Student: The target is a VapC family toxin from a type II toxin-antitoxin system of Nocardioides albidus, with this sequence: MTALHLDTHVVVWLYIERHDKIPPDTRARISREPVRHSPIVRLELAYLQEIGRLTDSPDQVLGELDSALGLTETTHPFGHVVDKAAHPILGQPWFTRDPFDRLIVATALAEKSLLVTGDARIREHLPDHTIWD

The starting design is a 73-residue minibinder: MSRRLRRRYEELDRLFNEYHDAMERGDGREQARLSREIERRIEEFYRESGDEEMLAALQRRHRKIRAFFIFKQ

Backbone model:
């Protein structure tokens, strides 16, 4: 079964138990399907801690979600992900210049997985590769 | 869990969400009020249930919300 890839805000909402922020059908899938995240999610959590927006460490957040949901970091070769992020996305120009967004999206595509994200721009441009319902 | 305990838990769940909403909008007065109410309701839940594991889980949830603020542009 292909895993679901969680975007950073989804990881945070699951951690602080803001389950109401995630659509019910999406929450149900997260509970029953394998879930993974890009290493970029770990970097974003570290950044949030650095700037004082998160007082818990990335290891605390991700460790708790591993215990609760089996959430694990992908081991897909990062160079391949970077190559995907550096070239047109599915034959189209990238809809964002944000390198972290590109890398998170590229990771999900490289693993032929769906990205779980509430980001309207990502969902608008990648309706067949995202879930938020 | 009894019907009364389930109702108390559901009320706590709503208070946690309201607390985080107040934090996101920077409403310090409401944050303080909701934080005190949450602590009181957790204590009441524990007194009725005797459930040490749930007490720890609710206290942990309160702490985790306080540990995170959504970045404001």
């Amino acid at each position: 079964m292909t895993a679901l890839h969680l975007d950073t805000h989804v990881v945070v909402w699951l951690y602080i138990e803001r389950h109401d922020k995630i659509p019910p059908d999406t929450r149900a899938r997260i509970s029953r399907e394998p879930v993974r995240h890009s290493p970029i999610v770990r970097l974003e959590l570290a950044y949030l801690q650095e700037i004082g927006r998160l007082t818990d460490s990335p290891d605390q957040v991700l460790g708790e979600l591993d215990s609760a949901l089996g959430l694990t970091e992908t081991t897909h070769p990062f160079g391949h992900v970077v190559d995907k992020a550096a070239h047109p996305i599915l034959g189209q120009p990238w809809f964002t210049r944000d390198p972290f967004d590109r890398l998170i999206v590229a990771t999900a595509l490289a693993e032929k997985s769906l990205l779980v994200t509430g980001d309207a721009r990502i969902r608008e441009h990648l309706p067949d590769h995202t879930i938020w319902d | 869990m009894s019907r009364r305990l389930r109702r108390r838990y559901e009320e706590l769940d709503r208070l946690f969400n309201e607390y985080h909403d107040a934090m996101e909008r920077g409403d310090g007065r409401e944050q303080a009020r909701l934080s005190r109410e949450i602590e009181r309701r957790i204590e009441e839940f524990y007194r009725e249930s005797g459930d040490e594991e749930m007490l720890a889980a609710l206290q942990r949830r309160h702490r985790k919300i306080r540990a995170f603020f959504i970045f404001k542009q």

Where do they meet?

Tutor: All the structures and outcomes here are computed predictions, so real binding may differ. The binder's first helix lies against target Ile16, Arg18 and Lys21. Its third helix offers positive side chains to target Glu17, Asp56 and Glu64. The loop that follows forms backbone hydrogen bonds with target Arg53 and Thr55 and covers a hydrophobic patch made of Val12, Ile16 and Leu54.

Student: The first round makes Ala67Leu and Phe69Leu in the binder. What happens?

Tutor: Ala67 and Phe69 pair backbone to backbone with target Thr55 and Arg53, respectively. Predicted binding is reduced. The binder shifts, both bonds disappear, and its Phe68 leaves target Val12 and Ile16, suggesting that the loop no longer lies as snugly.

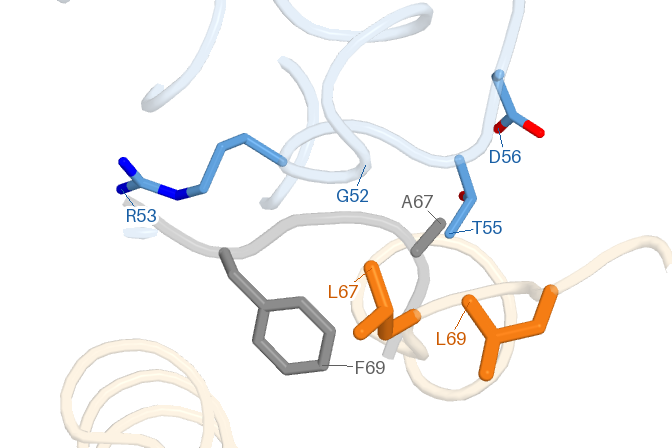
Ala67Leu and Phe69Leu, with old side chains in gray, new ones in orange, and target Gly52, Arg53, Thr55 and Asp56 in blue. The close-ups each come from a single predicted structure, whose polar contacts are dashed; the text follows the consensus of the predictions, so the two can differ.

Student: What about Phe68Trp with Phe69Tyr?

Tutor: Phe68 covers the hydrophobic patch, while Phe69 bonds to the backbone of target Arg53. The pair comes out behind in the prediction. Trp68 rests against target Arg53 instead, and Tyr69 has no lasting contact. Tryptophan may be too bulky for the patch, though its effect is not isolated.

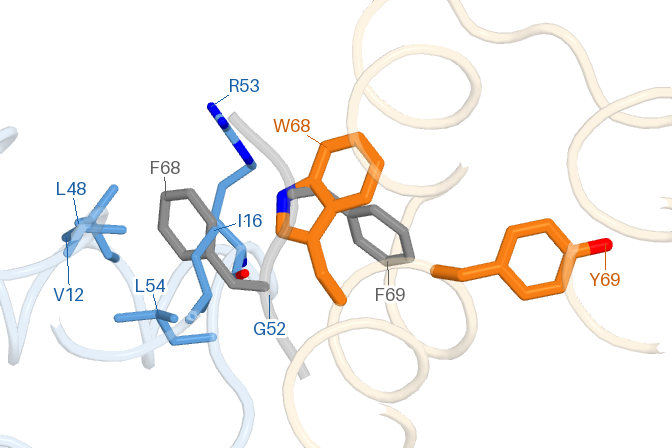
Phe68Trp and Phe69Tyr beside target Val12, Ile16, Arg53 and Leu54.

Student: And Arg61Ile with Phe69Arg?

Tutor: Arg61, in the third helix, forms a salt bridge and a hydrogen bond with target Glu17, and Phe69 has its backbone bond. Predicted affinity falls sharply, and the binder cannot be placed reliably. Losing the charge pair is a plausible cause.

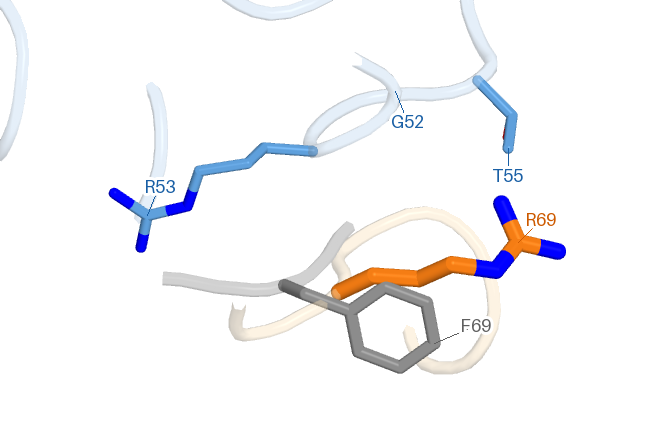
Phe69Arg near target Gly52, Arg53 and Thr55.

Student: How do Asn17Lys and Phe71Asp fare?

Tutor: Asn17, in the first helix, hydrogen-bonds to target Arg18, and Phe71 in the loop leans on target Arg53. The variant is far inferior by the score. Lys17 touches target Arg18 and Asp20 without that bond, and Asp71 finds no steady partner. Either loss could matter.

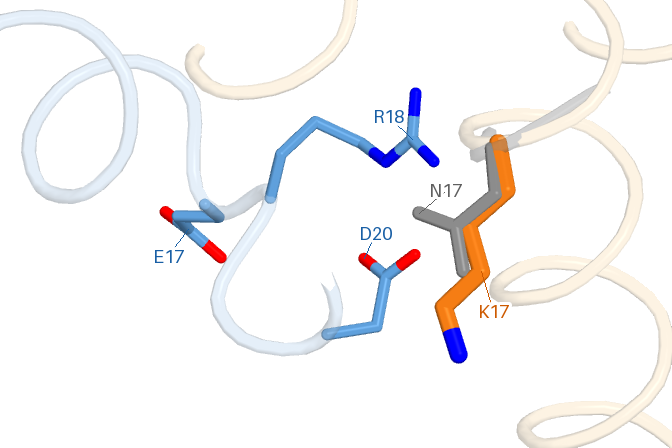
Asn17Lys with target Glu17, Arg18 and Asp20.

Student: What do Glu24Val and Ala67Val do?

Tutor: Glu24, in the first helix, forms a salt bridge with target Lys21, and Ala67 bonds to target Thr55. Predicted binding is essentially unchanged, so the starting design stays. Val24 has no stable contact and Val67 only grazes target Arg53, which suggests that neither original interaction is essential.

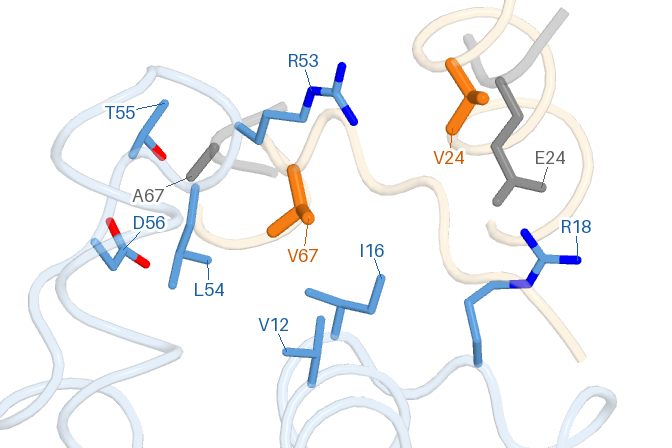
Ala67Val and Glu24Val with target residues including Arg18, Arg53 and Thr55.

Student: What follows from His20Tyr and Lys72His?

Tutor: His20 lies against target Ile16 and Arg18, hydrogen-bonding to the latter, while Lys72 in the loop just brushes target Arg53. The substitutions are predicted to diminish binding greatly, and no dependable arrangement emerges. Tyrosine may not fit the space that histidine fills.

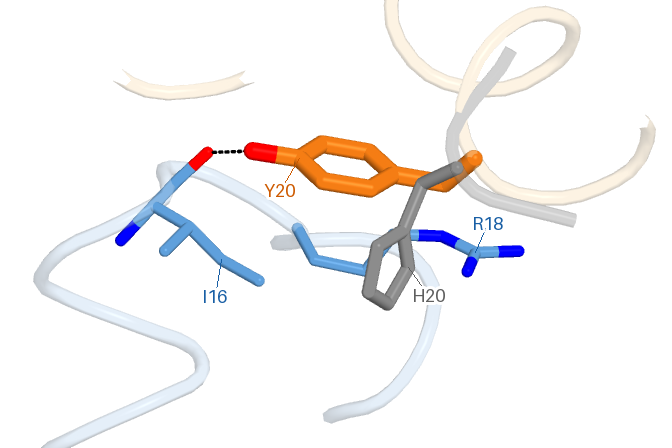
His20Tyr beside target Ile16 and Arg18.

Student: And Lys64Tyr with Phe68Tyr?

Tutor: Binder Lys64, in the third helix, forms salt bridges with target Glu17 and Glu64 and bonds to the backbone of Tyr15. Phe68 sits on the hydrophobic patch. This variant comes out far behind in the prediction, with its placement uncertain. Removing a well-paired charge or putting a hydroxyl on the patch could each be costly.

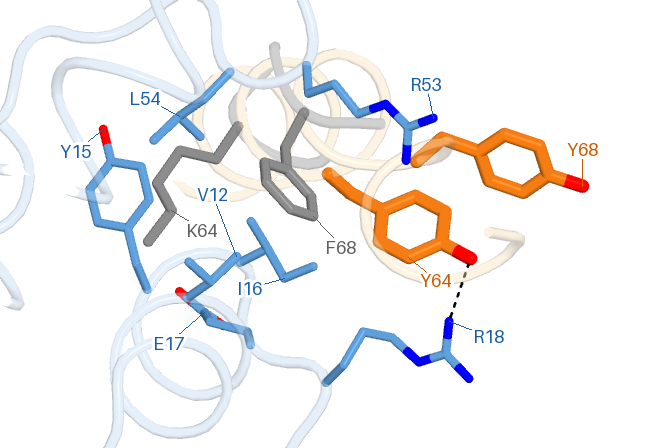
Lys64Tyr and Phe68Tyr with target Val12, Tyr15, Ile16, Glu17 and Leu54.

Student: What about Ala67Asn, Phe68Val and Phe69Arg together?

Tutor: The old residues supply two backbone bonds and the cover for the patch. Predicted binding is improved, making this the best design so far. Both bonds survive, Asn67 also touches target Thr55 and hydrogen-bonds to Asp56, and Val68 meets target Val12 and Ile16. The extra polar contact and a more compact side chain may help, but no single substitution can take the credit.

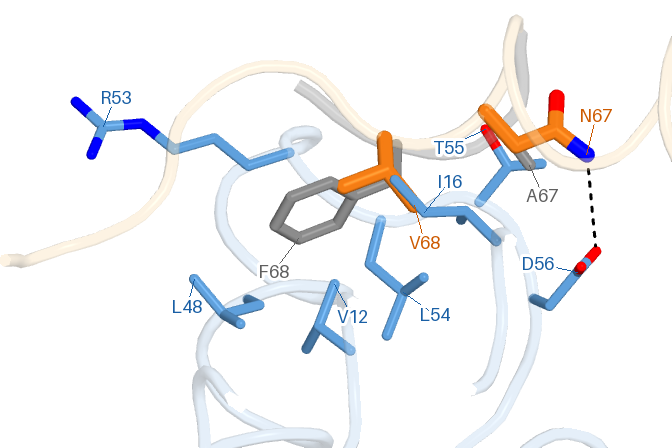
Phe68Val and Ala67Asn near target Val12, Ile16, Thr55 and Asp56.

Student: From that design, what do Lys64Tyr and Phe71Leu give?

Tutor: Lys64 still engages target Tyr15, Glu17 and Glu64, whereas Phe71 now has no regular partner. Predicted affinity falls steeply, and there is no trustworthy model of the complex. Both variants carrying Tyr64 behave this way, which points toward the loss of the lysine.

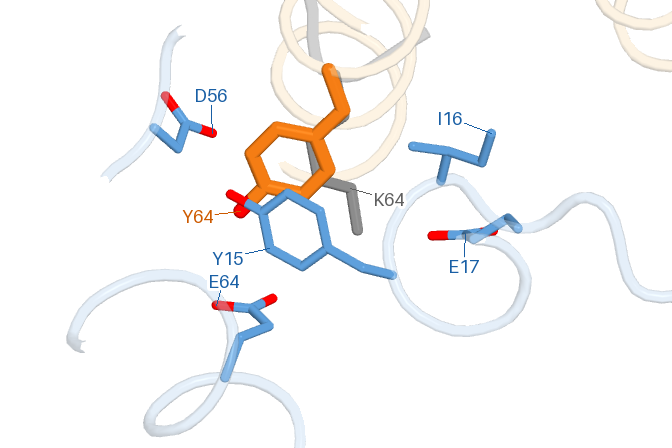
Lys64Tyr among target Tyr15, Glu17, Asp56 and Glu64.

Student: How about Ile65Val with Val68Thr?

Tutor: Ile65, in the third helix, touches target Ile16, and Val68 touches target Val12 and Ile16. The pair comes out ahead in the prediction and is carried forward. Val65 only skims target Ile16, Thr68 meets target Ile16 and Leu54, and binder Ile70 gains contact with target Trp13. That added hydrophobic packing may explain the gain.

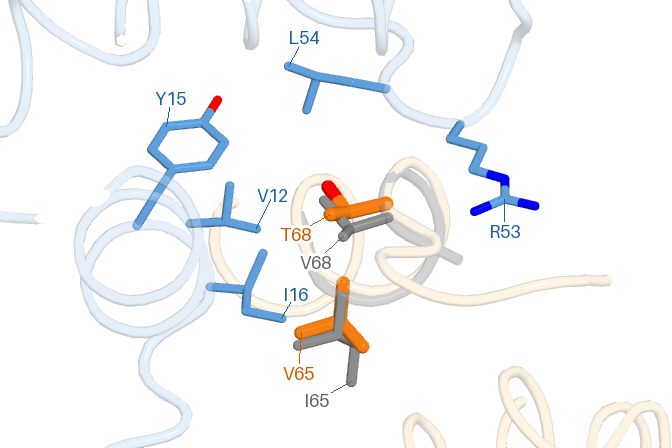
Val68Thr and Ile65Val beside target Val12, Ile16 and Leu54.

Student: And Met23Ile with Thr68Val?

Tutor: Met23, in the first helix, has no steady contact with the target, while Thr68 rests on target Ile16 and Leu54. Predicted affinity rises, and this becomes the best design so far. Ile23 also stays off the target, but Val68 and Val65 both press on target Ile16. Binder Asn17 gains a backbone bond to target Arg18, and binder Arg66 replaces Asn67 in bonding to target Thr55. Valine may suit the nonpolar patch better, or Ile23 may act indirectly.

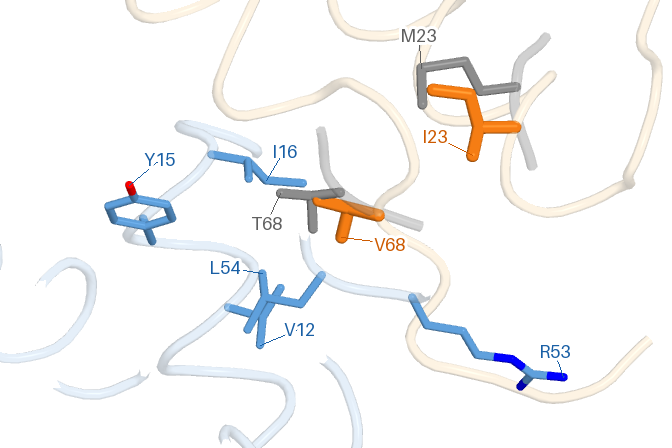
Thr68Val and Met23Ile with target Val12, Tyr15, Ile16 and Leu54.

Student: What happens with Arg63Pro and Lys72Thr?

Tutor: Arg63 has no persistent contact at this stage, and Lys72 grazes target Arg53. Predicted binding is greatly reduced, leaving the binder's position unresolved. Proline lacks a backbone amide hydrogen and may disrupt the third helix just before binder Lys64.

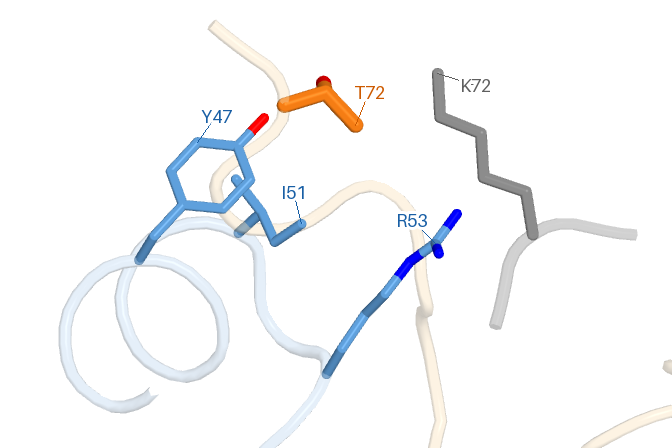
Lys72Thr, with the variant laid onto the earlier design's pose, near target Tyr47, Ile51 and Arg53.

Student: And Arg63Ile with Arg66Lys?

Tutor: Arg63 is unengaged, and Arg66 in the loop makes a backbone bond to target Thr55. By the score, the result is far inferior. Neither new residue holds the target, and binder Val65 leaves target Ile16. Binder Asn67 takes back the Thr55 bond, however, so the contacts hardly explain so large a drop.

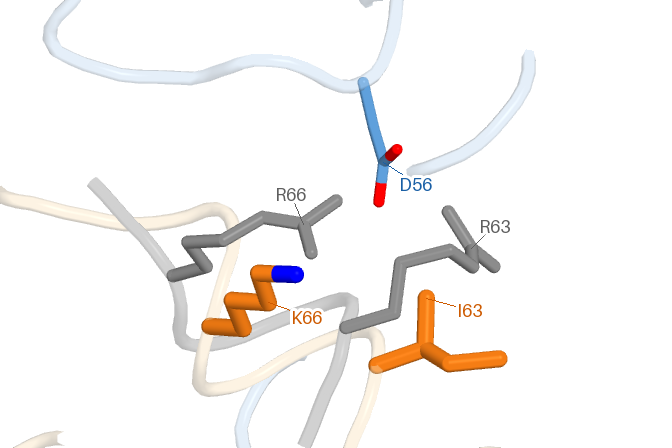
Arg66Lys and Arg63Ile near target Asp56.

Student: What about Arg63Lys with Ile70Tyr?

Tutor: Arg63 again has no partner, but Ile70 nestles against target His9, Val12 and Trp13. The pair is predicted to diminish binding severely. Lys63 makes no lasting contact, and Tyr70 only brushes target Val12, Leu48 and Arg53. The larger, more polar ring probably cannot reproduce isoleucine's fit.

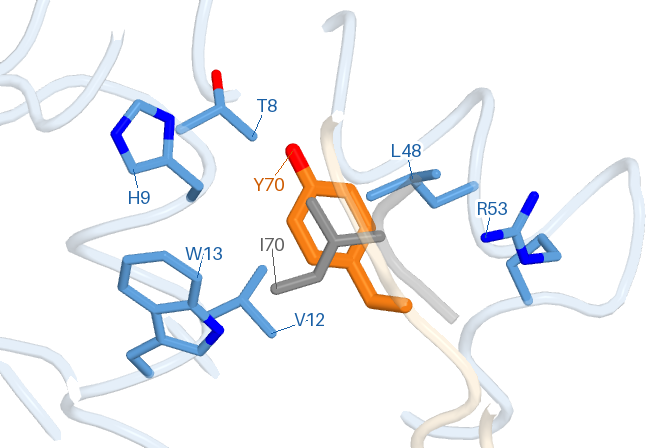
Ile70Tyr with target His9, Val12, Trp13, Leu48 and Arg53.

Student: How do Lys64Glu and Arg66His turn out?

Tutor: Binder Lys64 pairs with target Glu17 and Glu64, and Arg66 bonds to target Thr55. Predicted affinity falls a long way, with no reliable placement. A negative charge between two target glutamates would likely turn attraction into repulsion.

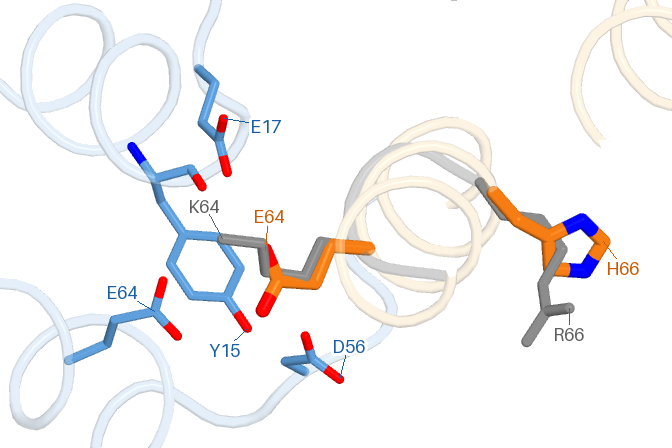
Lys64Glu and Arg66His, with the variant laid onto the earlier design's pose, near target Tyr15, Glu17, Asp56 and Glu64.

Student: What do Arg66Gln, Arg69Glu and Lys72Tyr do together?

Tutor: Arg66 holds target Thr55, Arg69 bonds to the backbone of target Arg53 despite their like charges, and Lys72 skims that same arginine. The variant comes out far behind in the prediction. Glu69 gains a salt bridge to target Arg53 and Tyr72 reaches target Arg18 and Lys21, but Gln66 loses contact and the binder shifts. Its Asn17 leaves target Arg18, and its Asp21 nears the like-charged target Asp20. These costs seem to outweigh the new bridge.

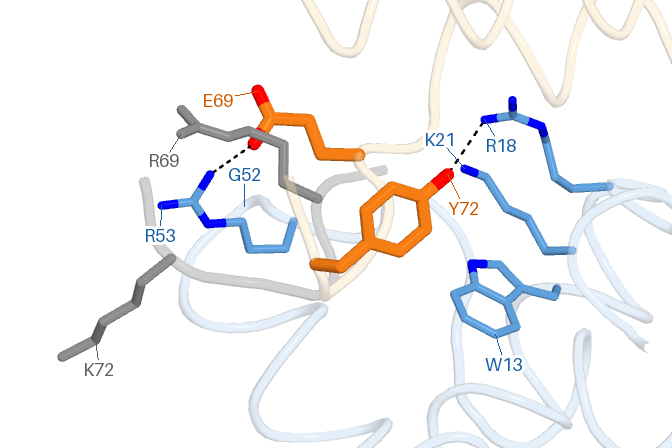
Arg69Glu and Lys72Tyr with target Trp13, Arg18, Lys21 and Arg53.

Student: And Val65Thr with Lys72Tyr?

Tutor: Val65 sits against target Ile16, and Lys72 lightly touches target Arg53. Predicted binding is reduced. Thr65 scarcely reaches Ile16, Tyr72 has no steady partner, and binder Asn17 and Arg66 lose their backbone bonds. A hydroxyl may be a poorer match for Ile16 at this position.

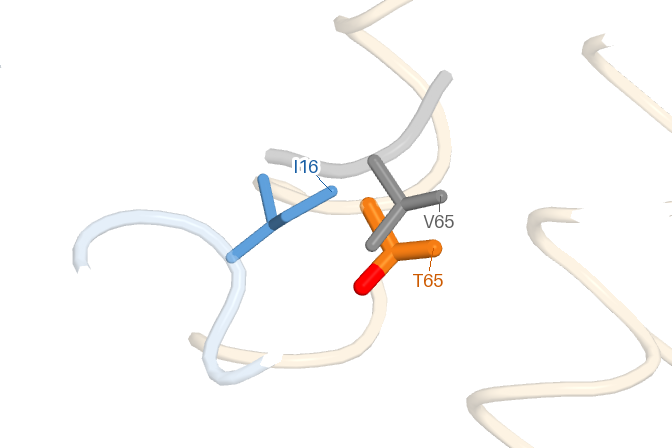
Val65Thr beside target Ile16.

Student: What about His20Val, Val68Leu and Arg69Phe?

Tutor: His20 and Val68 both touch target Ile16, His20 hydrogen-bonds to target Arg18, and Arg69 pairs with the backbone of target Arg53. Predicted affinity falls sharply. All three new side chains still contact the target, but both hydrogen bonds vanish, as does the salt bridge from binder Arg60 to target Glu64. Nonpolar contact apparently does not make up for them.

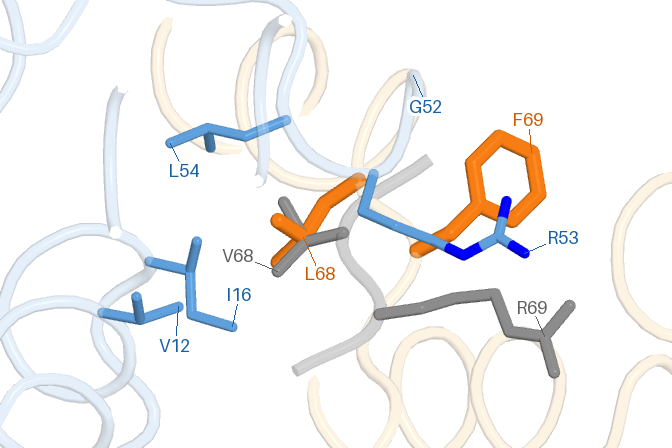
Val68Leu and Arg69Phe near target Ile16, Gly52, Arg53 and Leu54.

Student: Which design is best overall?

Tutor: It is the one from the eleventh round, which differs from the start by Met23Ile, Ile65Val, Ala67Asn, Phe68Val and Phe69Arg. It is far superior to the start by the score, and its interface is predicted with confidence.

Its sequence is: MSRRLRRRYEELDRLFNEYHDAIERGDGREQARLSREIERRIEEFYRESGDEEMLAALQRRHRKVRNVRIFKQ

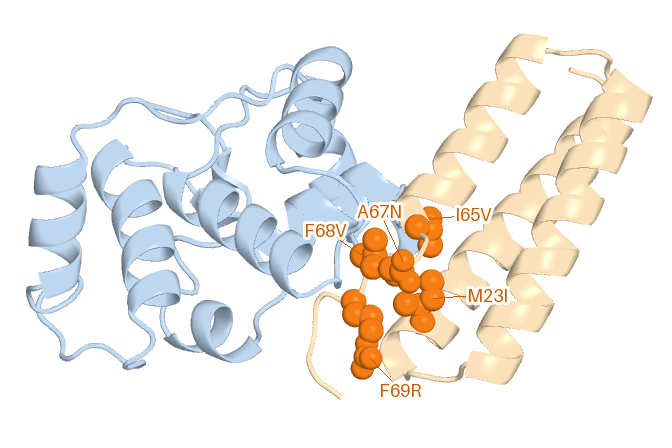
The whole final complex, with the target in pale blue, the binder in pale orange, and side chains that differ from the start as orange spheres.

Student: So what does this target want from a binder?

Tutor: Every round combines substitutions, so preferences at single positions are inferences. In the first helix, the predictions favor polar Asn17, His20 and Asp21 around target Arg18. In the third, they favor positive Arg60, Arg61 and especially Lys64 facing target Glu17 and Glu64.

They also favor compact side chains against target Ile16, with valine at binder positions 65 and 68, although threonine is accommodated at 68. Hydrophobic Ile70 and Phe71 cover target His9 and Trp13, while backbone bonds from binder positions 66 or 67 and from 69 tie the loop to target Thr55 and Arg53.

The predictions argue against bulkier residues at binder positions 68 and 70, proline in the third helix, replacing His20 or Lys64, and gaining a salt bridge at the cost of shifting the rest of the interface.